Antibody substitutions against prefoldin subunit 1 from Hanseniaspora

The antibody Fv in this run covered two helical stretches of Hanseniaspora prefoldin subunit 1. Its light chain lay mainly along a glutamine-rich stretch near the N-terminus, and its heavy chain along a C-terminal stretch where acidic residues and lysines flank a largely nonpolar patch. All structures and outcomes here are a structural model's predictions, plausible but never checked by experiment.

Target sequence: MAVTEQDQRELSISQQQLVQLNQQKQLLKLTETELIEKNNKDYIYTGIGKAFFKQNKQDFQKQIKDNTDMIDEHLNAIHKKIDIISKK

Starting design: VH: EVQLVESGGGLIQPGGSLRLSCAASGFTLKDFFMSWVRQAPGKGLEWVSVIYRKRLIQYADSVKGRFTISRDNSKNTLYLQMSSLRAEDTAVYYCARKEINTFEYWGQGTMVTVSS VL: DIQMTQSPFTLSASVGDRVTITCRASQSIFNTVNWYQQKPGKAPKLLIYAVNNLQSGVPSRFSGSESGTDFTLTISSLQPEDFATYYCQQQLLTNITFGQGTKVEIK

Folding the sequences together gives this model.
């Protein structure tokens, strides 16, 4: 079966999703390294505009893990979708 | 043909518990992201919960700790166990199959009314 | 959380009118906006995914676009079957939100 115009559009959408999700995953890894692993304190500050809020370091680490796991679920699904389309 | 059929809705008092079921046909439920979305009478759509292929689960803040999403692969059925129900949980509950970021297929919904 | 602010809340129009519905995201999102149509007593139906891609079986009079954080659904020539409520929806990571809806009514 040949790759259709609709298949090409779906591949393009999927590639954009991969780029966006990988960028977000990289930001989470950098955040974990800079704000959590290199920080000696039990708390961190996170910013909203000009304001910074103190939050529990372990809670923030859990947020990073949960978001990373969710990104990995989506990346896996997108890769499978690309594989299906590419093997037509 | 993809079909989703919700059941288990009804009238319940505040603080009560209720389990919703969503029977899936035309596809294998464990191979897809599955979600619950609700709609209060006369109101808009509100996402409730999602279960991913590898059993990662996410909840809306409004239901965390009170609702549990699950699936039974042998019955090809999605569940929503609701507890500590409140008046604001009154809604039609839709089961939906999620395609990455979209809700592509929806059931017809089951009504949950939480009232004294 | 990302809020999707939909406008107008209610829109009165005649058959043949060009209808435009706008959804504004509270922060930047990346080609993740989807549009749904819902008729009374029925489940929502996916119309458009990833901003401007028509779902199979959706008439070409429906289109979508974006500019910055504004996302637009357009019906080029309203038909009798298009009187319904329309919702935008986005997902960024674990954040899944719908707009509050726009009801399109007969003028």

Numbering is sequential along each chain. Each mutant was built on the best design so far, initially the starting one.

1. Heavy-chain F33Y and R53Y came first. Phe33, in CDR-H1, lay against target His74 and Ala77, while Arg53, in CDR-H2, touched Ala77 near the like charge of target Lys80. Carrying both substitutions, the antibody was predicted to bind far worse than the starting design. It could not be placed reliably on the target, so neither tyrosine could be singled out.

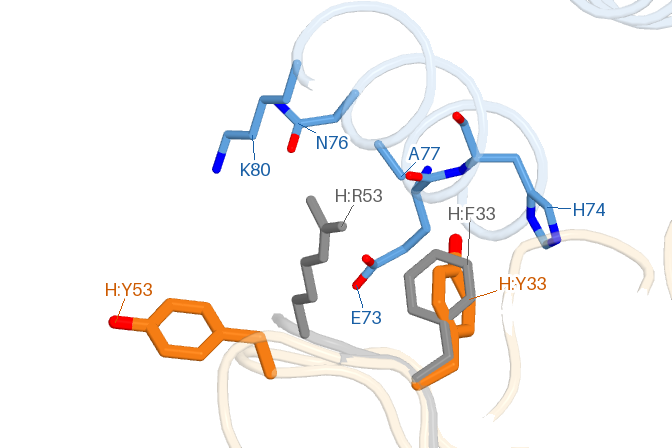
Heavy-chain F33Y and R53Y, overlaid on the earlier pose near target His74, Ala77 and Lys80, with old side chains gray, new ones orange and target residues blue. Dashes in these pictures mark polar contacts in a single prediction; the text follows the consensus of the predictions, so the two can differ.

2. Light-chain F30Y added a hydroxyl to a CDR-L1 ring that rested on target Gln20, in a residue that also made a backbone hydrogen bond there. With it in place, predicted binding stayed about level. Tyr30 kept the packing but lost the bond, which apparently mattered little. The substitution was not kept.

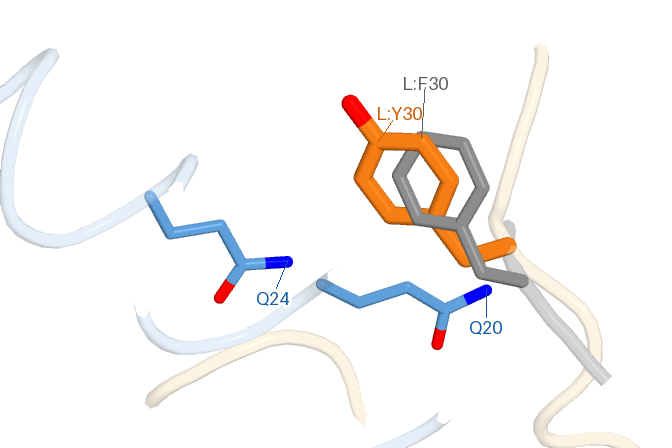
Light-chain F30Y beside target Gln20 and Gln24.

3. Heavy-chain F33Y returned with heavy-chain I100F and light-chain L93E. Beside Phe33, Ile100 of CDR-H3 covered target Ala77 and Ile78; Leu93 of CDR-L3 met target Gln24, Met70 and Ile71. Relative to the best design so far, computed binding deteriorated sharply. No dependable pose emerged. A carboxylate would probably be uncomfortable against methionine and isoleucine, although its effect was not isolated.

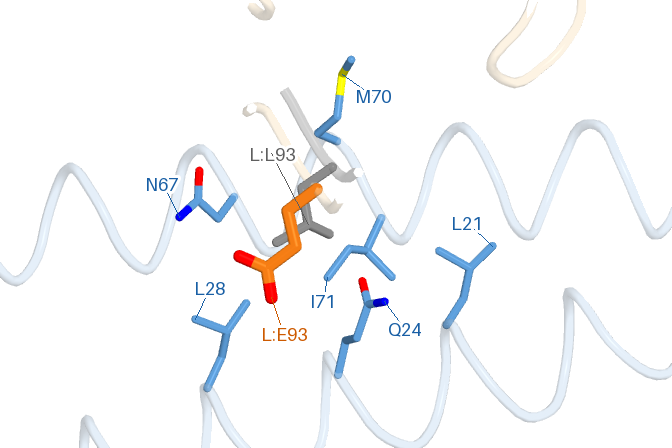
Light-chain L93E among target Gln24, Asn67, Met70 and Ile71.

4. This mutant combined heavy-chain Y52H and E99Q with light-chain N53Q. Tyr52 spanned target Met70, Glu73 and His74, Glu99 formed a salt bridge with target Lys81, and Asn53 touched target Ile13. Its modelled affinity appeared far lower than that of the best design so far. The binding mode was uncertain; a smaller ring and the loss of a complementary charge were both plausible causes.

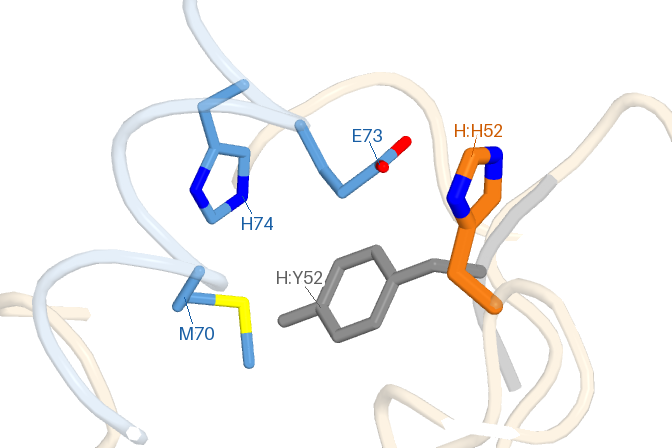
Heavy-chain Y52H beside target Met70, Glu73 and His74.

5. Light-chain F30G removed the side chain that lay on target Gln20. Carrying it, the antibody was expected to bind much like the best design so far. Gly30 made no lasting contact, and light-chain Leu93 lost target Met70, while heavy-chain Arg53 gained a backbone hydrogen bond to target Glu73. The ring seemed dispensable, but the starting design stayed.

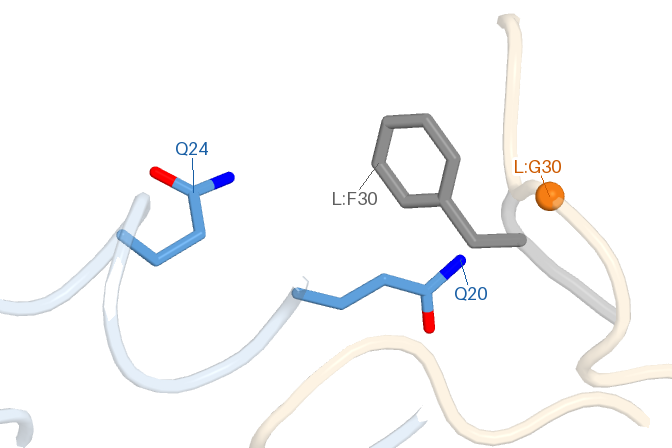
Light-chain F30G near target Gln20 and Gln24.

6. Heavy-chain F33Y and I100F were paired on their own, altering the residues over target His74, Ala77 and Ile78. With these in place, predicted binding fell steeply, and the model settled on no trustworthy pose. L93E had therefore not been necessary for the drop in mutant 3. The patch around target Ala77 may leave little room for extra bulk.

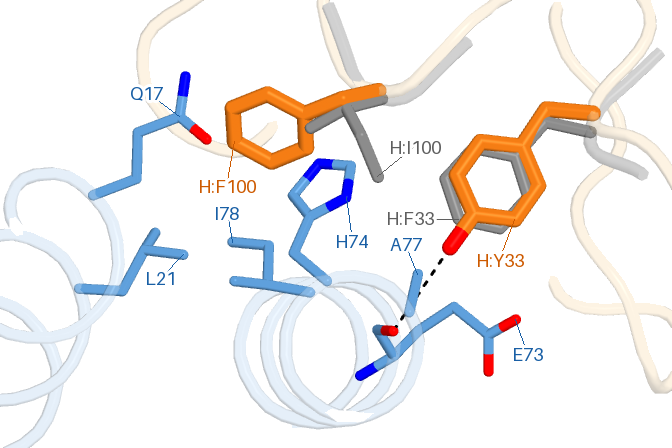
Heavy-chain I100F and F33Y around target His74, Ala77 and Ile78.

7. Heavy-chain E99G was combined with light-chain F30L and L92M. Glu99 paired with target Lys81, Phe30 lay on target Gln20, and Leu92 only grazed target Gln24. Against the best design so far, computed binding deteriorated. The new contacts could not be assigned with confidence. Since light-chain position 30 had tolerated even glycine, losing the acid was the more obvious suspect, though not a proven one.

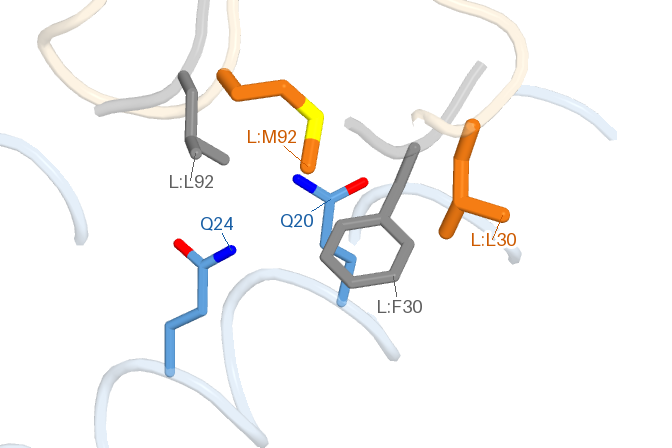
Light-chain F30L and L92M near target Gln20 and Gln24.

8. Heavy-chain F33Y and K54W accompanied light-chain F30L. Phe33 and Phe30 had their original contacts, and Lys54 lay along target Glu73, making a backbone hydrogen bond to it. This mutant's predicted affinity was far lower than that of the best design so far, and its pose was unresolved. Tryptophan removed a positive charge beside an acid, but F33Y was again present, raising the suspicion that its hydroxyl fitted poorly.

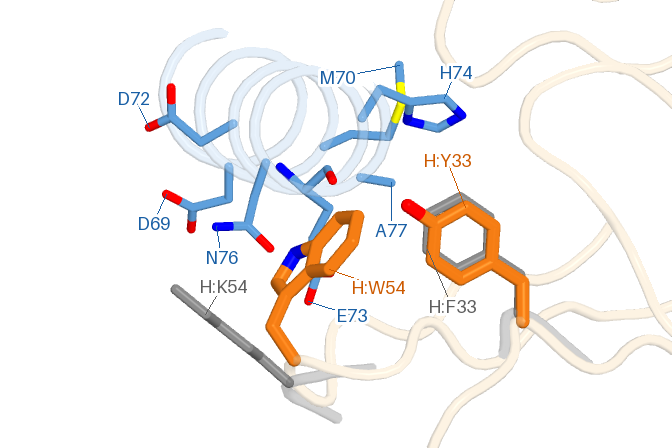
Heavy-chain K54W and F33Y, overlaid on the earlier pose near target Glu73, His74 and Ala77.

9. Heavy-chain R53M and light-chain N53W replaced the arginine near target Ala77 and Lys80 and the asparagine on target Ile13. Carrying the pair, the antibody was modelled to bind about as well as the best design so far. Met53 lay against target Ala77 and Lys80, with a backbone hydrogen bond to Glu73, and Trp53 covered target Arg9 and Ile13. Relieving the charge repulsion and adding surface brought no evident net benefit, so neither was retained.

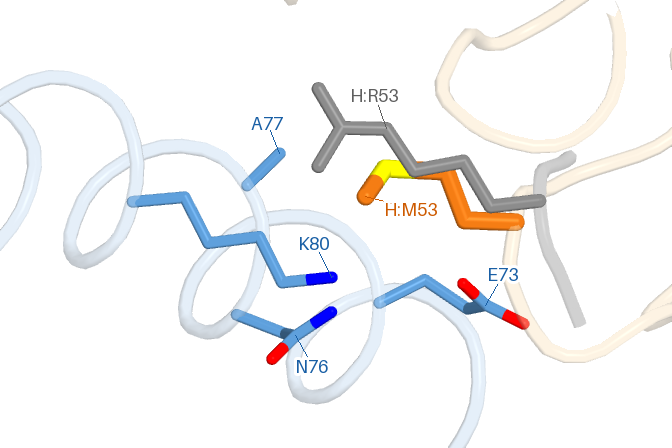
Heavy-chain R53M beside target Glu73, Ala77 and Lys80.

10. Heavy-chain R55H and N101D changed residues that only brushed the target, Arg55 at Glu73 and Asn101 at Gln17 and His74. With both in place, predicted binding held roughly level. His55 had no persistent partner, Asp101 still skimmed target Gln17, and light-chain Asn31 lost its hydrogen bond to target Gln16. These contacts were probably peripheral, and the best design so far was unchanged.

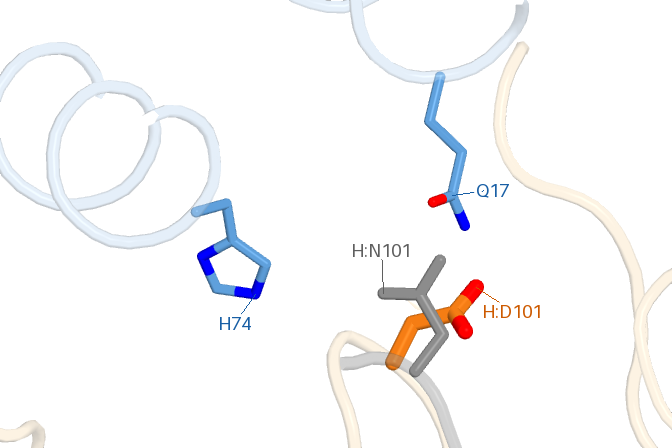
Heavy-chain N101D near target Gln17 and His74.

11. Heavy-chain Y52W was joined by light-chain A50L and L93I. Tyr52 and Leu93 both touched target Met70, among other residues, and Ala50 sat against target Ile13. Compared with the best design so far, modelled binding deteriorated severely. No convincing complex was obtained. All the replacements were hydrophobic, so added size or altered branching may have spoiled the fit.

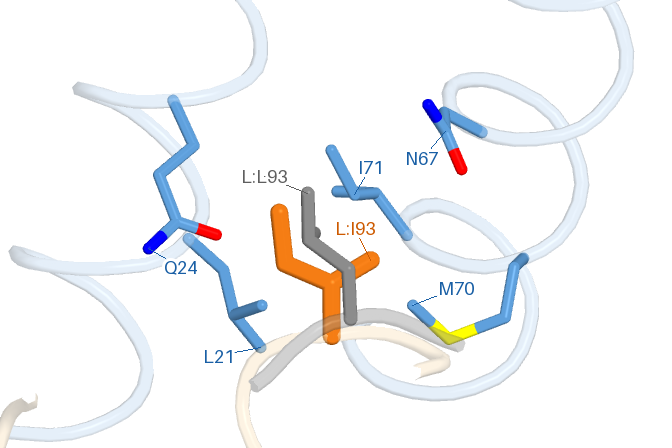
Light-chain L93I, overlaid on the earlier pose near target Gln24, Met70 and Ile71.

12. Heavy-chain Y52E came with light-chain F30L and T94V. Tyr52 covered target Met70, Glu73 and His74, Phe30 met target Gln20, and Thr94 lightly touched target Asn67 and Met70. The computed affinity seemed far lower than that of the best design so far, with the pose left in doubt. Glutamate would give up the ring and bring a like charge toward target Glu73, though the light-chain substitutions may also have contributed.

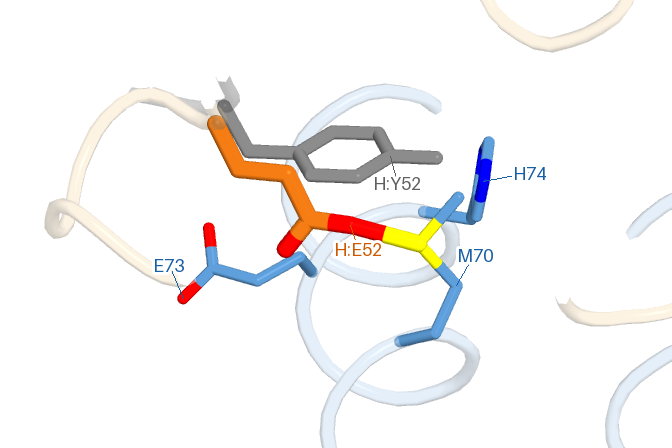
Heavy-chain Y52E beside target Met70, Glu73 and His74.

13. Heavy-chain Q58H replaced a CDR-H2 glutamine that just reached target Asp66. Carrying it, the antibody was predicted to bind better, and this became the best design so far. His58 settled against target Met70. Heavy-chain Lys98 and Ile100 gained hydrogen bonds to target His74, the latter a backbone bond, and light-chain Leu93 reached target Asn67. The flat imidazole probably covered the methionine better and helped seat the neighbouring loops.

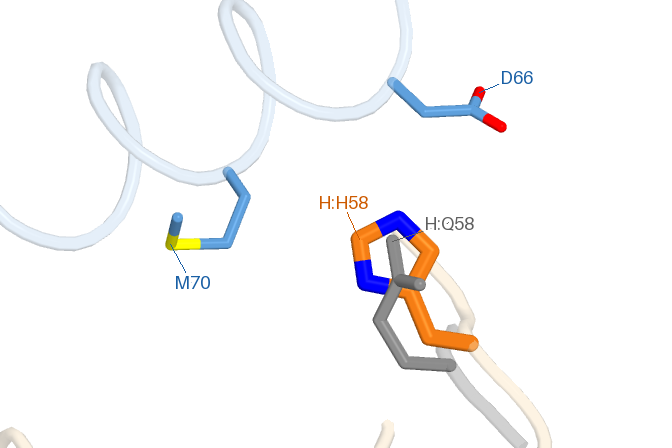
Heavy-chain Q58H near target Asp66 and Met70.

14. Heavy-chain R53G and K54A were combined with light-chain Y49K. Arg53 and Lys54 now both made backbone hydrogen bonds to target Glu73, Arg53 also touching Ala77, while framework Tyr49 hydrogen-bonded to target Gln6 and Glu10. With these in place, predicted binding fell. Gly53 and Ala54 lost contact, heavy-chain Tyr52 left target Met70 and His74, and heavy-chain Leu56 left target Asp69. Lys49 formed a salt bridge with target Glu10 but approached target Lys81. A loosened CDR-H2 seemingly outweighed the gains, which included heavy-chain Glu99 recovering its salt bridge to Lys81.

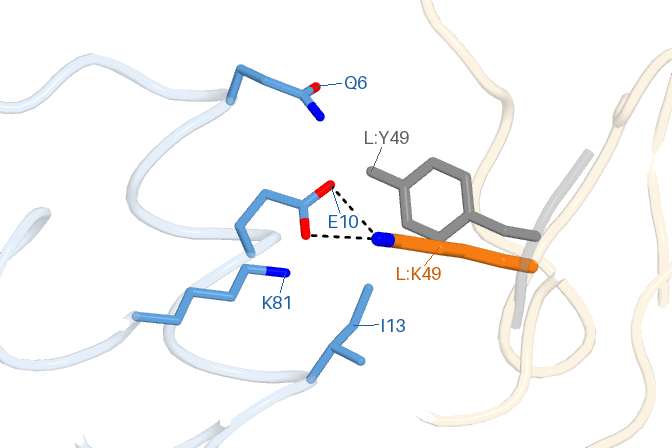
Light-chain Y49K near target Gln6, Glu10, Ile13 and Lys81.

15. Heavy-chain K54H and L56R were tried with light-chain N53Y. Lys54 lay along target Glu73, Leu56 across target Asp69, Met70 and Glu73, and Asn53 on target Ile13. Relative to the best design so far, computed binding deteriorated greatly, and no pose could be trusted. Arginine might seem suited to the nearby acids, but leucine's cover of Met70, or the charge of Lys54, may have been worth more.

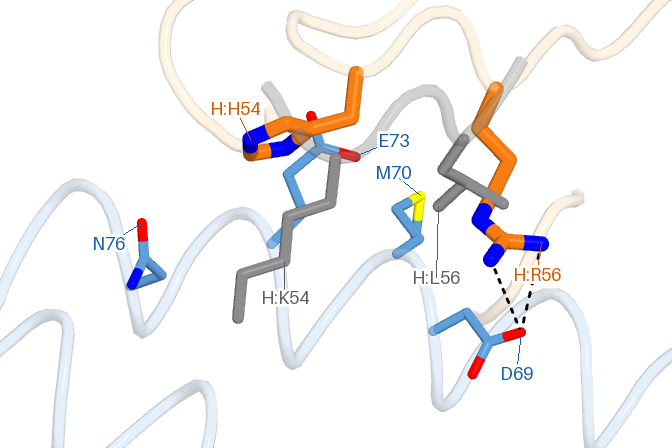
Heavy-chain L56R and K54H along target Asp69, Met70 and Glu73.

16. Light-chain F30N and V33L both altered CDR-L1. Phe30 by now rested on target Gln24, while Val33 made no regular target contact. The mutant's predicted affinity was higher, making it the best design so far. Asn30 lay against target Gln20, Leu33 stayed off the target, and heavy-chain Lys98 lost its bond to target His74. These contacts did not readily explain the gain, and either substitution could have supplied it.

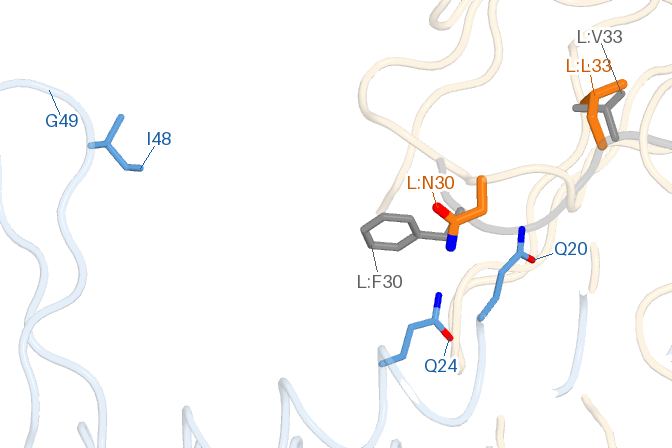
Light-chain F30N and V33L, with target Gln20, Gln24, Ile48 and Gly49.

17. Light-chain N30F put phenylalanine back in place of the asparagine on target Gln20, leaving Leu33 as it was. Carrying it, the antibody was expected to bind worse than the best design so far. The ring only grazed target Gln20 and Gln24. Asn30 thus contributed in this background and was kept. As glycine had earlier been neutral, the advantage perhaps came from a small amide fitting against glutamine, beyond simply shedding bulk.

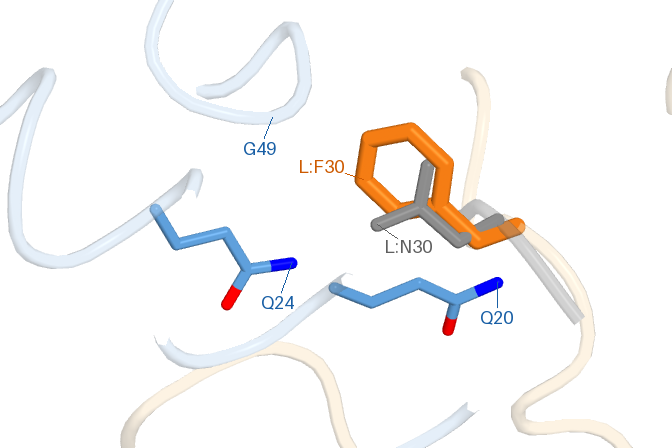
Light-chain N30F near target Gln20 and Gln24.

18. Heavy-chain K54R, R55G and E99D were made together. Lys54 lay along target Glu73, Arg55 merely brushed it, and Glu99 no longer held a stable contact. With these in place, predicted binding rose, and all were kept. Arg54 retained the backbone hydrogen bond to target Glu73, added a salt bridge to it, bonded to the backbone of target Asp72 and leaned on Asn76. Asp99 restored the salt bridge with target Lys81, Gly55 remained marginal, and heavy-chain Ile100 lost its bond to target His74. Better charge pairing was the likely reason, though no substitution was isolated.

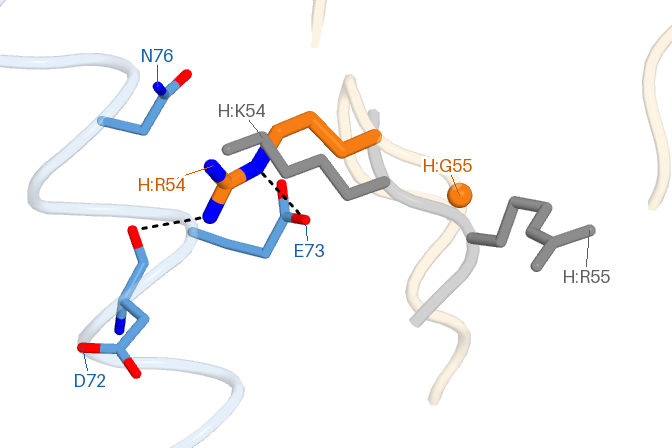
Heavy-chain K54R and R55G beside target Asp72, Glu73 and Asn76.

Mutant 18 was the best overall, carrying heavy-chain K54R, R55G, Q58H and E99D and light-chain F30N and V33L. It was predicted to bind far better than the starting design, with moderate confidence in the modelled interface.

Final design: VH: EVQLVESGGGLIQPGGSLRLSCAASGFTLKDFFMSWVRQAPGKGLEWVSVIYRRGLIHYADSVKGRFTISRDNSKNTLYLQMSSLRAEDTAVYYCARKDINTFEYWGQGTMVTVSS VL: DIQMTQSPFTLSASVGDRVTITCRASQSINNTLNWYQQKPGKAPKLLIYAVNNLQSGVPSRFSGSESGTDFTLTISSLQPEDFATYYCQQQLLTNITFGQGTKVEIK

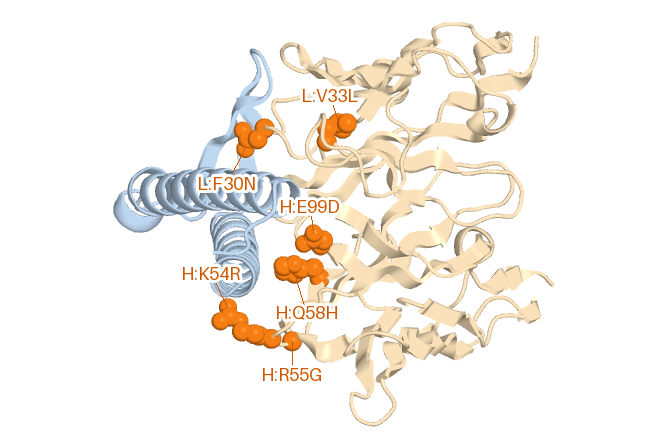
The final complex, with the target pale blue, the antibody pale orange and side chains that differ from the start shown as orange spheres.

The predictions favored close, largely nonpolar cover of the target's C-terminal helix: heavy-chain Phe33 and Ile100 over His74, Ala77 and Ile78, and heavy-chain Tyr52, Leu56 and His58 with light-chain Leu93 around Met70. At the edges they favored complementary charges, with arginine at heavy-chain 54 for target Glu73 and aspartate at heavy-chain 99 for target Lys81. On the N-terminal helix, a small amide at light-chain 30 suited target Gln20, and light-chain Tyr49 remained on target Glu10 and Ile13.

They argued against enlarging, reshaping or charging the central residues. Every mutant altering heavy-chain Phe33, Tyr52, Leu56 or Ile100, or light-chain Leu93, had much weaker predicted binding, although none of these was changed alone. Truncating heavy-chain 53 and 54 together, or removing the acid at heavy-chain 99, also accompanied predicted losses, while larger aromatics at light-chain 30 and 53 showed no advantage.